Q: The target is a NADAR family protein from Tsukamurella spumae: MRVIDSFRGEHFFLSNFYPVGIRFRGNIFPSAEHAFMSAKTADERRIEAIRTAATPADAQRIGRSVPLVPDWDRIRFDVMAEVITAKFD

The starting binder is a nanobody, numbered sequentially along its chain: DVQLVESGGGVVQPGGSLRLSCVASGYTFDIALLGWYRQAPGKEREKVAHIYVSGSTKYADSAKGRFTISRDESKNTVYLQMNSLRPEDTAAYYCRAITFIYEASYWGQGTLVTVSS

In silico complex, binder last:
């Protein structure tokens, strides 16, 4: 396991606030933060609420209260890598 | 910076196999994802397979069941084992790395795979 995995979370959130359309898992999100937060839950209503949130801060706020997918703590870095990939596609 | 060098391409008959290799060098500590992409003549480049730092893998539908991505961390090398090759697999194959801290995308120079009789 890489030493830096546990230390990067907050800094990744700051770079995720930039307004840019992200095509991610079949949806278009207004920022990387929207896309990342949508991956925390399988609940389609919560995903849509996050996708349509007016700001990345609102998406983050909603995302903090969603029912989490199984093994979120294990998979969240893979999810972030997927989101970063989408920034470059 | 990360440098990626592919090898293992060549000419093979339909139904054959090839193993592609990609050696990563430079600042490899920040790599979150390694992957294989391909571009056939006249077509857009497409994902073939990803391997994440966790070891999880994902494949394009066209690759599932025939191709396997794997990694040897001791050699900073990622592989693509390609079996049951078809003429439509003919393409330039590219290795890709995505990094976390310096969010960046790096590409290799490509290695050519030709499947024909």
């Amino acid at each position: 396991m890489r030493v830096i995995d546990s230390f990067r979370g907050e800094h990744f959130f700051l770079s995720n606030f930039y307004p840019v359309g992200i095509r991610f898992r079949g949806n278009i999100f207004p920022s990387a933060e929207h896309a990342f937060m949508s991956a925390k839950t399988a609940d389609e209503r919560r995903i849509e609420a996050i996708r349509t949130a007016a700001t990345p801060a609102d998406a983050q706020r909603i995302g903090r209260s969603v029912p989490l997918v199984p093994d979120w703590d294990r998979i969240r870095f893979d999810v972030m890598a997927e989101v970063i990939t989408a920034k470059f596609d | 910076d990360v440098q990626l060098v592919e090898s293992g391409g060549g000419v093979v008959q339909p139904g054959g196999s090839l193993r592609l290799s990609c050696v990563a060098s430079g600042y490899t500590f920040d790599i979150a994802l390694l992957g294989w992409y391909r571009q056939a003549p006249g077509k857009e480049r497409e994902k073939v397979a990803h391997i994440y730092v966790s070891g999880s893998t994902k494949y394009a539908d066209s690759a599932k069941g025939r191709f396997t991505i794997s990694r040897d961390e001791s050699k900073n090398t990622v592989y693509l084992q390609m079996n049951s090759l078809r003429p439509e697999d003919t393409a330039a194959y590219y290795c890709r790395a995505i990094t976390f801290i310096y969010e960046a995308s790096y590409w290799g120079q490509g290695t050519l795979v030709t499947v024909s009789s």

A: None of these binders has been made or tested, so all structures and binding effects are predictions.

Q: How would the binder replacements Ser56 to Thr, Arg96 to Trp, Phe100 to Trp and Glu103 to Asp change the interaction?

A: They are predicted to weaken it greatly, leaving no reliable pose. Arg96 and Glu103, in CDR3, start with salt bridges to the target's Asp89 and Lys87. Tryptophan has no charge and aspartate has less reach, so both pairings may suffer.

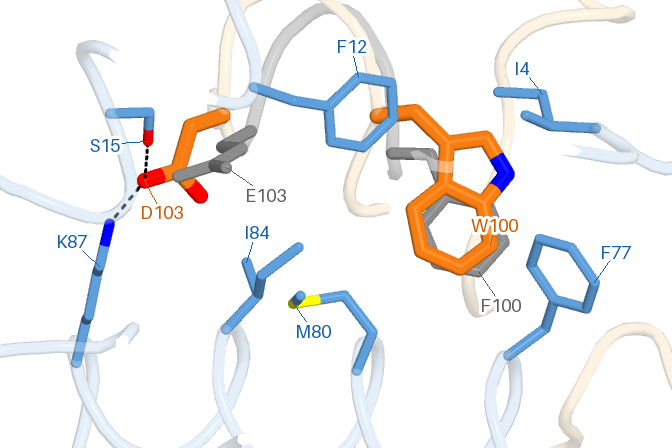
Phe100 to Trp and Glu103 to Asp near the target's Phe77 and Lys87, with old side chains gray, new ones orange and target residues blue. Here and below, any dashes link polar atoms that lie close in one sampled model; some don't hold up in repeat predictions, and the text doesn't count them.

Q: Is a variant with Phe29 to Tyr, Val53 to His, Arg96 to Lys and Ser105 to His an improvement or a regression?

A: A large predicted regression, with its placement uncertain. Lysine keeps the charge but lacks arginine's forked tip for pairing with the target's Asp89. Histidine also adds bulk where Ser105 rests on the target's Phe88.

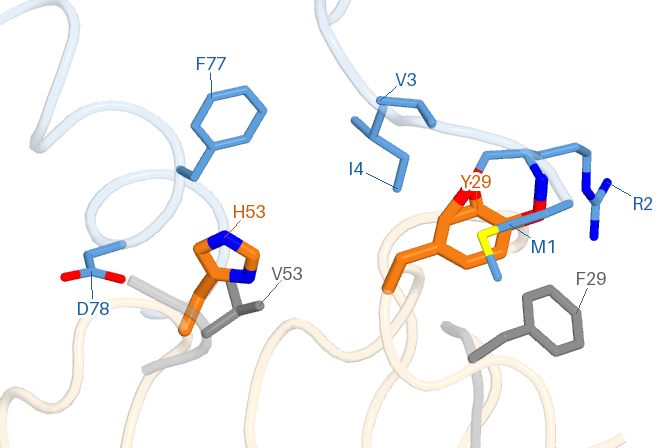
Val53 to His and Phe29 to Tyr near the target's Arg2 and Asp78.

Q: How does Tyr52 to Ile, Val53 to Trp, Ser54 to His and Ser105 to Arg rank against the current lead?

A: Far below it in predicted binding, without a dependable pose. In CDR2, Tyr52 packs against the target's Asp78 and Ala81, while Ser54 hydrogen-bonds to that aspartate. Losing both the flat ring and the small hydroxyl side chain may spoil this fit.

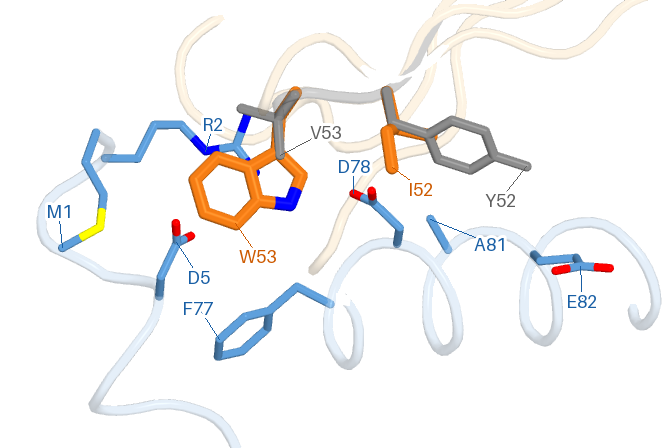
Val53 to Trp and Tyr52 to Ile, laid onto the earlier pose, near the target's Asp78 and Ala81.

Q: Would Ile31 to Arg, Tyr52 to Trp, Glu103 to Leu and Ser105 to Thr keep, gain or lose binding?

A: The variant is expected to lose a great deal, and no convincing complex emerges. Leucine cannot reproduce Glu103's hydrogen bond to the target's Ser15 or its salt bridge to Lys87.

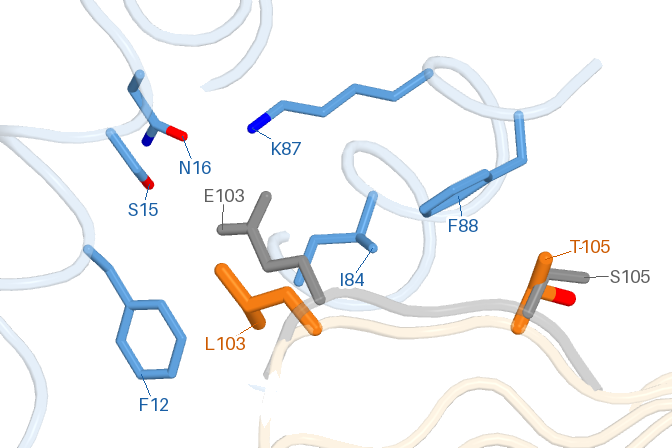
Glu103 to Leu and Ser105 to Thr, laid onto the earlier pose, near the target's Lys87 and Phe88.

Q: Is it true that Val53 to Ala, Phe100 to Tyr, Tyr102 to Gly and Glu103 to Asn leave binding unaffected?

A: No, predicted binding rises, and this becomes the current lead. Tyr100 packs on the target's Phe12, Phe77 and Met80 and hydrogen-bonds to Phe77's backbone, plausibly through its added hydroxyl. Asn103 trades the salt bridge for hydrogen bonds to the target's Asn16 and Lys87.

Ala53 and Gly102 make no lasting contact. The binder's Lys58 loses its salt bridge to the target's Glu82 but escapes the like charge of Arg25. No single replacement can claim the gain.

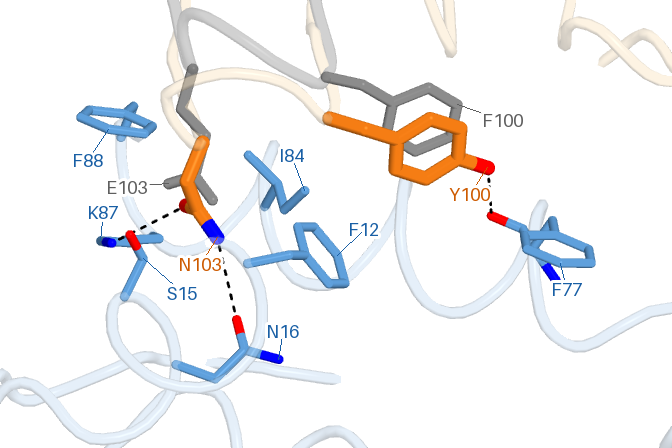
Phe100 to Tyr and Glu103 to Asn near the target's Phe12, Asn16, Phe77 and Lys87.

Q: How would binding shift with Tyr52 to Gln, Ser54 to Ile, Ile98 to Asp and Ala104 to Trp?

A: It is predicted to weaken sharply, with no settled pose. Aspartate puts a charge where Ile98 packs on the target's Ile84 and Thr85, probably a costly burial. Ile54 also lacks a hydroxyl for the target's Asp78.

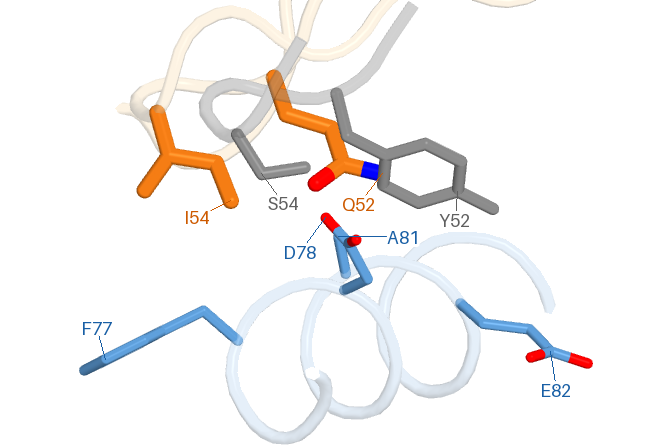
Tyr52 to Gln and Ser54 to Ile near the target's Asp78 and Ala81.

Q: What would Phe29 to Tyr, Leu33 to Trp, Tyr100 to Trp and Ser105 to Met do to the interaction?

A: They weaken it greatly in the prediction. Trp33 gains a hydrogen bond to the target's Thr85, but Ile98 loses its packing there. Trp100 still lies on the target's Phe77, without the backbone hydrogen bond. The larger rings may displace useful contacts as they add new ones.

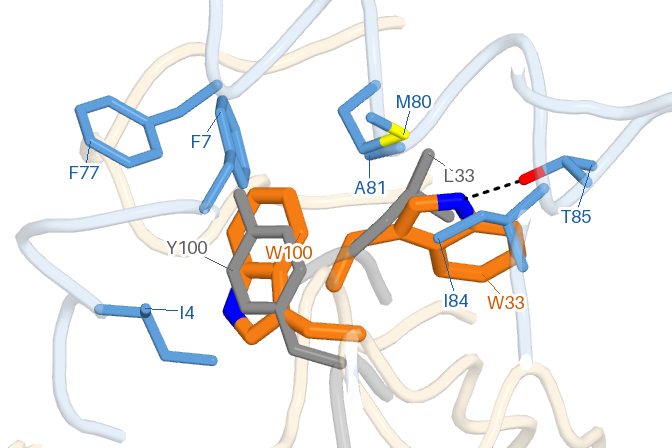
Tyr100 to Trp and Leu33 to Trp near the target's Phe77 and Thr85.

Q: Is Asp30 to Ser, Ile98 to Val, Tyr100 to Phe and Asn103 to Glu a step forward or back?

A: A step back in predicted binding. Val98 keeps isoleucine's contacts, but the two reversions give up hydrogen bonds to the target's Phe77 backbone and Asn16. Wider packing by Phe100 and restored salt bridges apparently do not compensate.

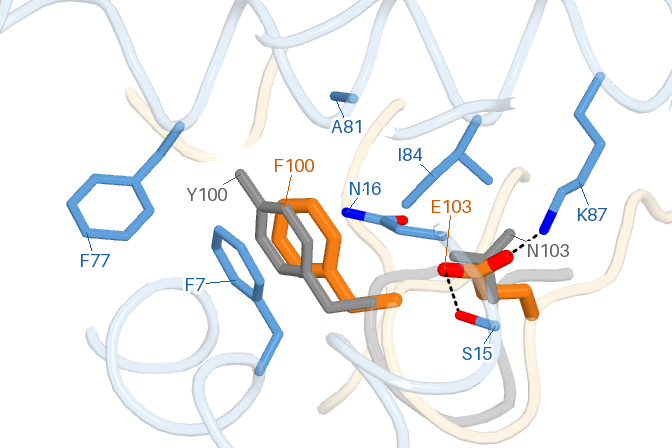
Tyr100 to Phe and Asn103 to Glu near the target's Asn16, Phe77 and Lys87.

Q: Where does Ala32 to Gln, Arg96 to His, Tyr100 to Arg and Ser105 to Gly rank?

A: Far below the current lead in the prediction, with no trustworthy pose. Histidine, shorter and mostly neutral, probably loses the salt bridge to the target's Asp89. Arg100 brings charge to the target's oily Phe12, Phe77 and Met80.

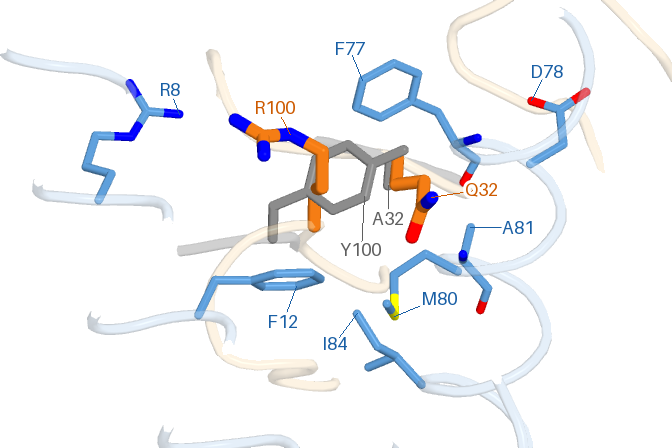
Tyr100 to Arg and Ala32 to Gln, laid onto the earlier pose, near the target's Phe77 and Ala81.

Q: Is Phe29 to Ser, Asp30 to Ser, Tyr100 to Phe and Asn103 to Glu expected to keep binding?

A: No, a large loss is expected. The reversions again remove the hydrogen bonds to the target's Phe77 and Asn16. Phe29 has no regular target contact to lose, so the contacts do not explain why this drop is steeper.

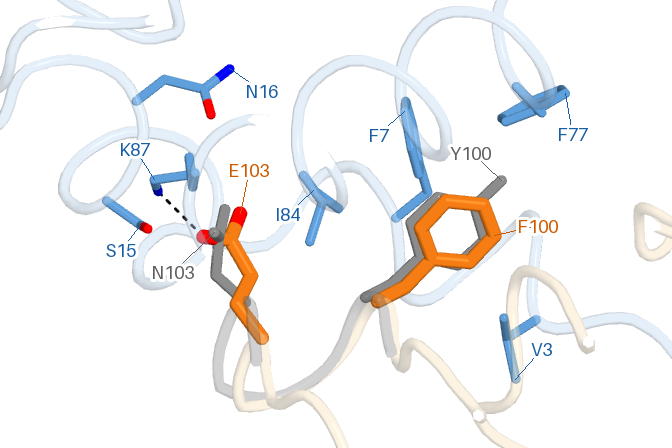
Tyr100 to Phe and Asn103 to Glu near the target's Ser15, Phe77 and Lys87.

Q: Would Leu33 to Glu, Tyr52 to Phe, Tyr100 to His and Asn103 to Gly leave binding as it is?

A: No, predicted binding drops steeply and the pose is unresolved. Glu33 puts a charge where leucine meets the target's Ala81, and Gly103 has no side chain to bond with the target's Asn16 or Lys87.

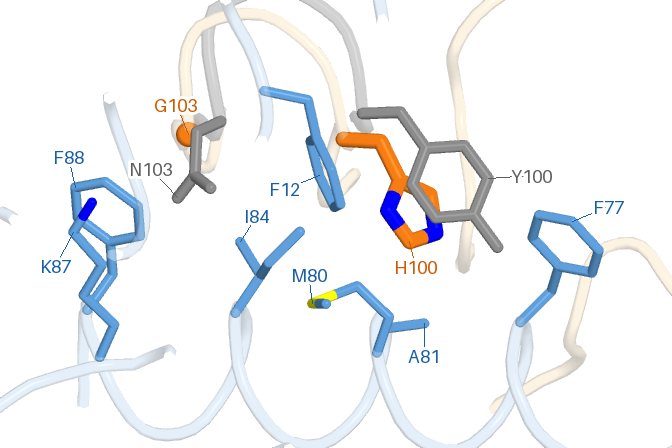
Tyr100 to His and Asn103 to Gly, laid onto the earlier pose, near the target's Phe77 and Lys87.

Q: How would binding move with Lys58 to Tyr, Ile101 to Phe, Ala104 to Phe and Ser105 to Tyr?

A: It is expected to weaken considerably, with no clear docking position. Ala104 and Ser105 are small residues beside the target's Phe88, and two rings there may crowd it.

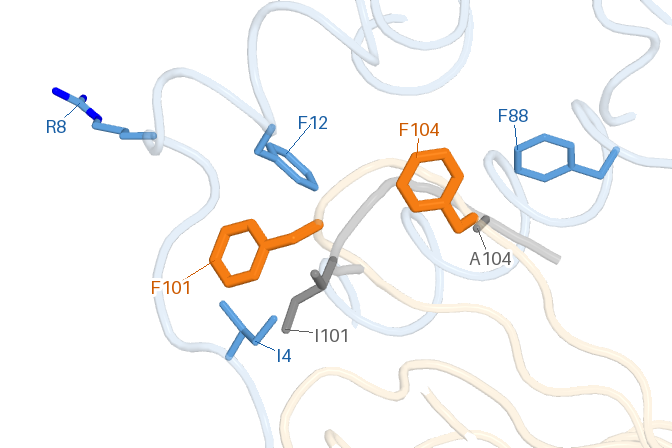
Ile101 to Phe and Ala104 to Phe near the target's Phe12 and Phe88.

Q: How would Phe29 to Leu, Asp30 to Tyr, Ser56 to Val and Asn103 to Met alter the interaction?

A: They are predicted to weaken it substantially. Val56 loses serine's hydrogen bond to the target's Asp78, and Met103 packs on the target's Asn16 without bonding to it. New CDR1 packing on the target's Arg2 and Ile4 seems a poor exchange.

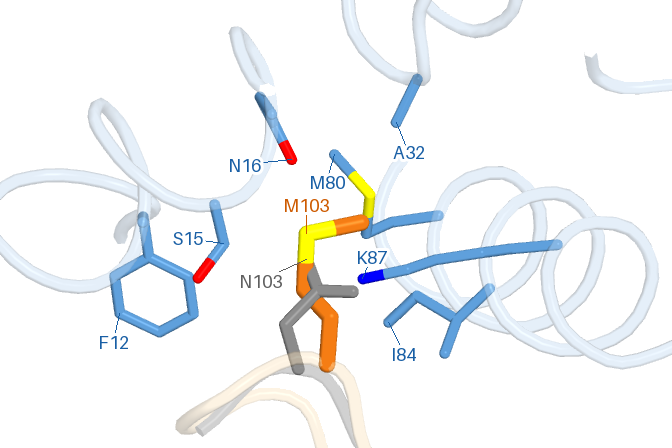
Asn103 to Met near the target's Ser15, Asn16 and Ile84.

Q: Is Tyr52 to His, Ser54 to Val, Tyr100 to Met and Ser105 to Leu an improvement or a regression?

A: A major predicted regression, lacking a credible pose. Val54 and Met100 lack the hydroxyls that likely bond to the target's Asp78 and Phe77 backbone, so both ties may go.

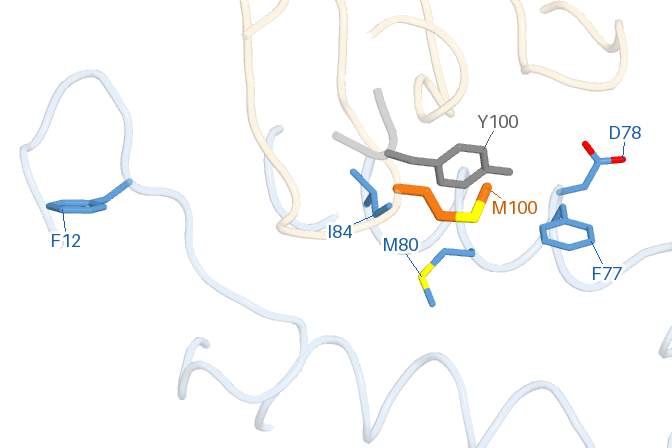
Tyr100 to Met near the target's Phe12, Phe77 and Met80.

Q: How does Ala32 to Gly, Ile98 to Val, Ile101 to Arg and Ser105 to Pro rank?

A: Above the current lead in predicted binding, so it takes over. The pose shifts: Pro105 keeps serine's contact with the target's Phe88, Ala104 joins it, and Tyr52 reaches the target's Glu82. Proline may stiffen the loop while offering that ring a nonpolar face.

Gly32 only grazes the target and Arg101 has no persistent contact. Val98 holds the target's Ile84 but not Thr85. Leu33 leaves the target's Ala81, Ser56 loses its hydrogen bond, Tyr100 packs only on the target's Phe77, and Asn103 makes just light contact. The contacts alone do not explain the gain.

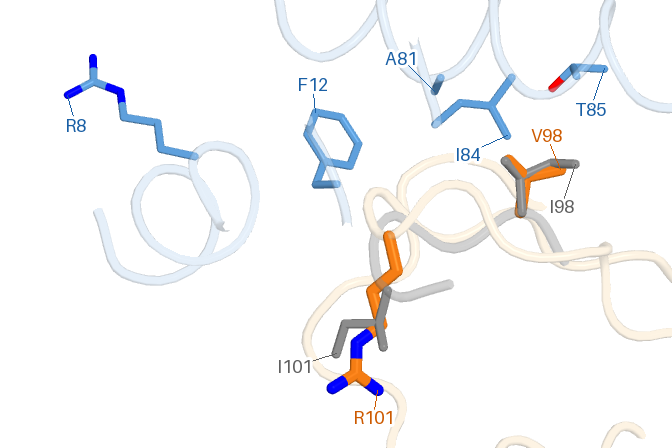
Ile98 to Val and Ile101 to Arg near the target's Phe12 and Ile84.

Q: Would Ser54 to His, Val98 to Gln, Tyr100 to Leu and Ala104 to Phe gain or lose binding?

A: A heavy loss is expected, and the placement is doubtful. Gln98 sets a polar amide against the target's Ile84, while Leu100 removes the ring lying on the target's Phe77. Either could loosen the fit.

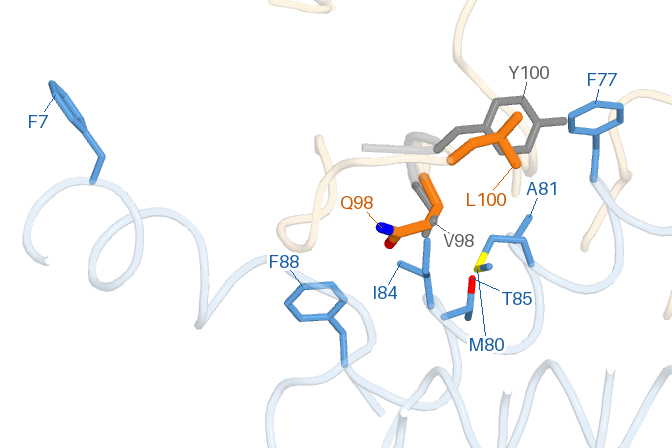
Tyr100 to Leu and Val98 to Gln near the target's Phe77 and Ile84.

Q: Is binding unaffected by His50 to Ser, Arg96 to Tyr, Tyr100 to Val and Ala104 to Trp?

A: No, predicted binding falls sharply. The pose moves, with Trp104 reaching the target's Phe13 and Leu14. Tyr96 loses the salt bridge to the target's Asp89, which the binder's Lys47 takes up, apparently without rescuing the interface.

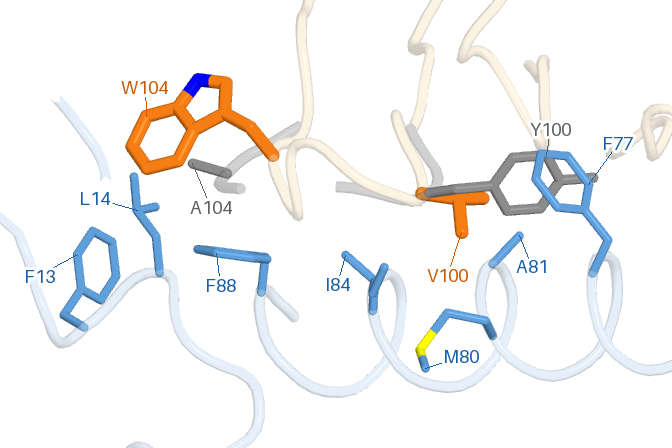
Tyr100 to Val and Ala104 to Trp, with the old binder laid onto the new pose, near the target's Phe13, Phe77 and Phe88.

Q: How would binding shift with Gly32 to Ile, Tyr52 to Lys, Val98 to Tyr and Asn103 to Arg?

A: It is predicted to weaken greatly, with no firm pose. Lys52 removes the ring spanning the target's Asp78, Ala81 and Glu82, and Tyr98 may be too large beside the target's Ile84.

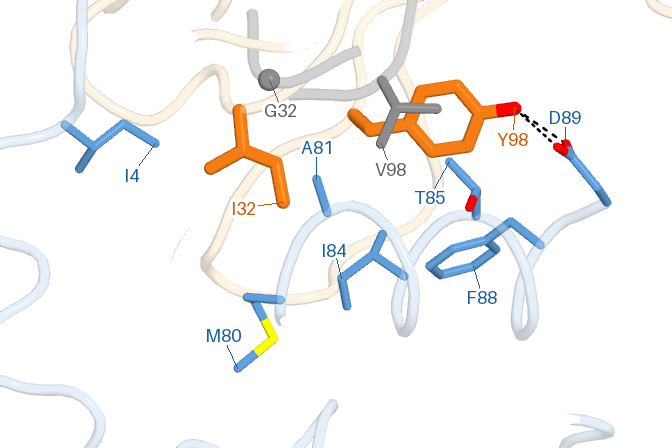
Val98 to Tyr and Gly32 to Ile near the target's Ala81 and Ile84.

Q: Which design is best overall?

A: The one carrying Ala32 to Gly, Val53 to Ala, Ile98 to Val, Phe100 to Tyr, Ile101 to Arg, Tyr102 to Gly, Glu103 to Asn and Ser105 to Pro. Its predicted binding is far better than the start's, with moderate confidence in the interface: DVQLVESGGGVVQPGGSLRLSCVASGYTFDIGLLGWYRQAPGKEREKVAHIYASGSTKYADSAKGRFTISRDESKNTVYLQMNSLRPEDTAAYYCRAVTYRGNAPYWGQGTLVTVSS

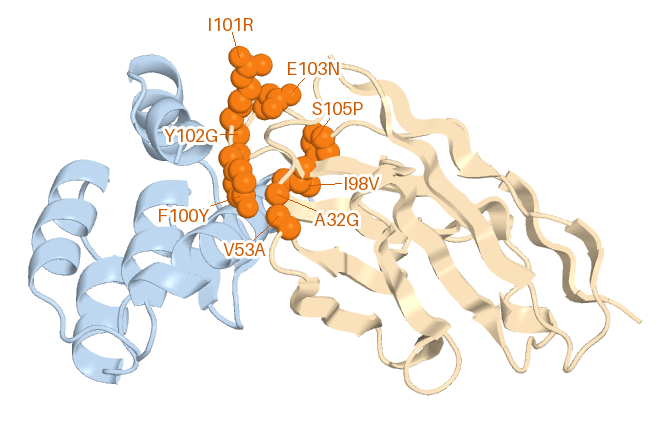
The final complex, with the target pale blue, the binder pale orange and changed side chains as orange spheres.

Q: What does this target want from a binder?

A: The predictions favor covering the target's helical surface from Phe77 to Phe88, with a polar anchor near each end. The binder's small Ser54 hydrogen-bonds to Asp78, and its positive Arg96 pairs with Asp89 in the adjoining loop.

Along that surface, they favor aromatic Tyr52 over the target's Asp78, Ala81 and Glu82, and Tyr100 on its Phe77. A modest branched hydrophobe at binder position 98 suits the target's Ile84, and compact Ala104 and Pro105 suit its Phe88.

They disfavor replacing Tyr52, Ser54 or Arg96, putting polar groups at 98 or charge at 100, and adding large side chains at 104 or 105. Because every trial combines replacements, these preferences are inferences from groups of changes.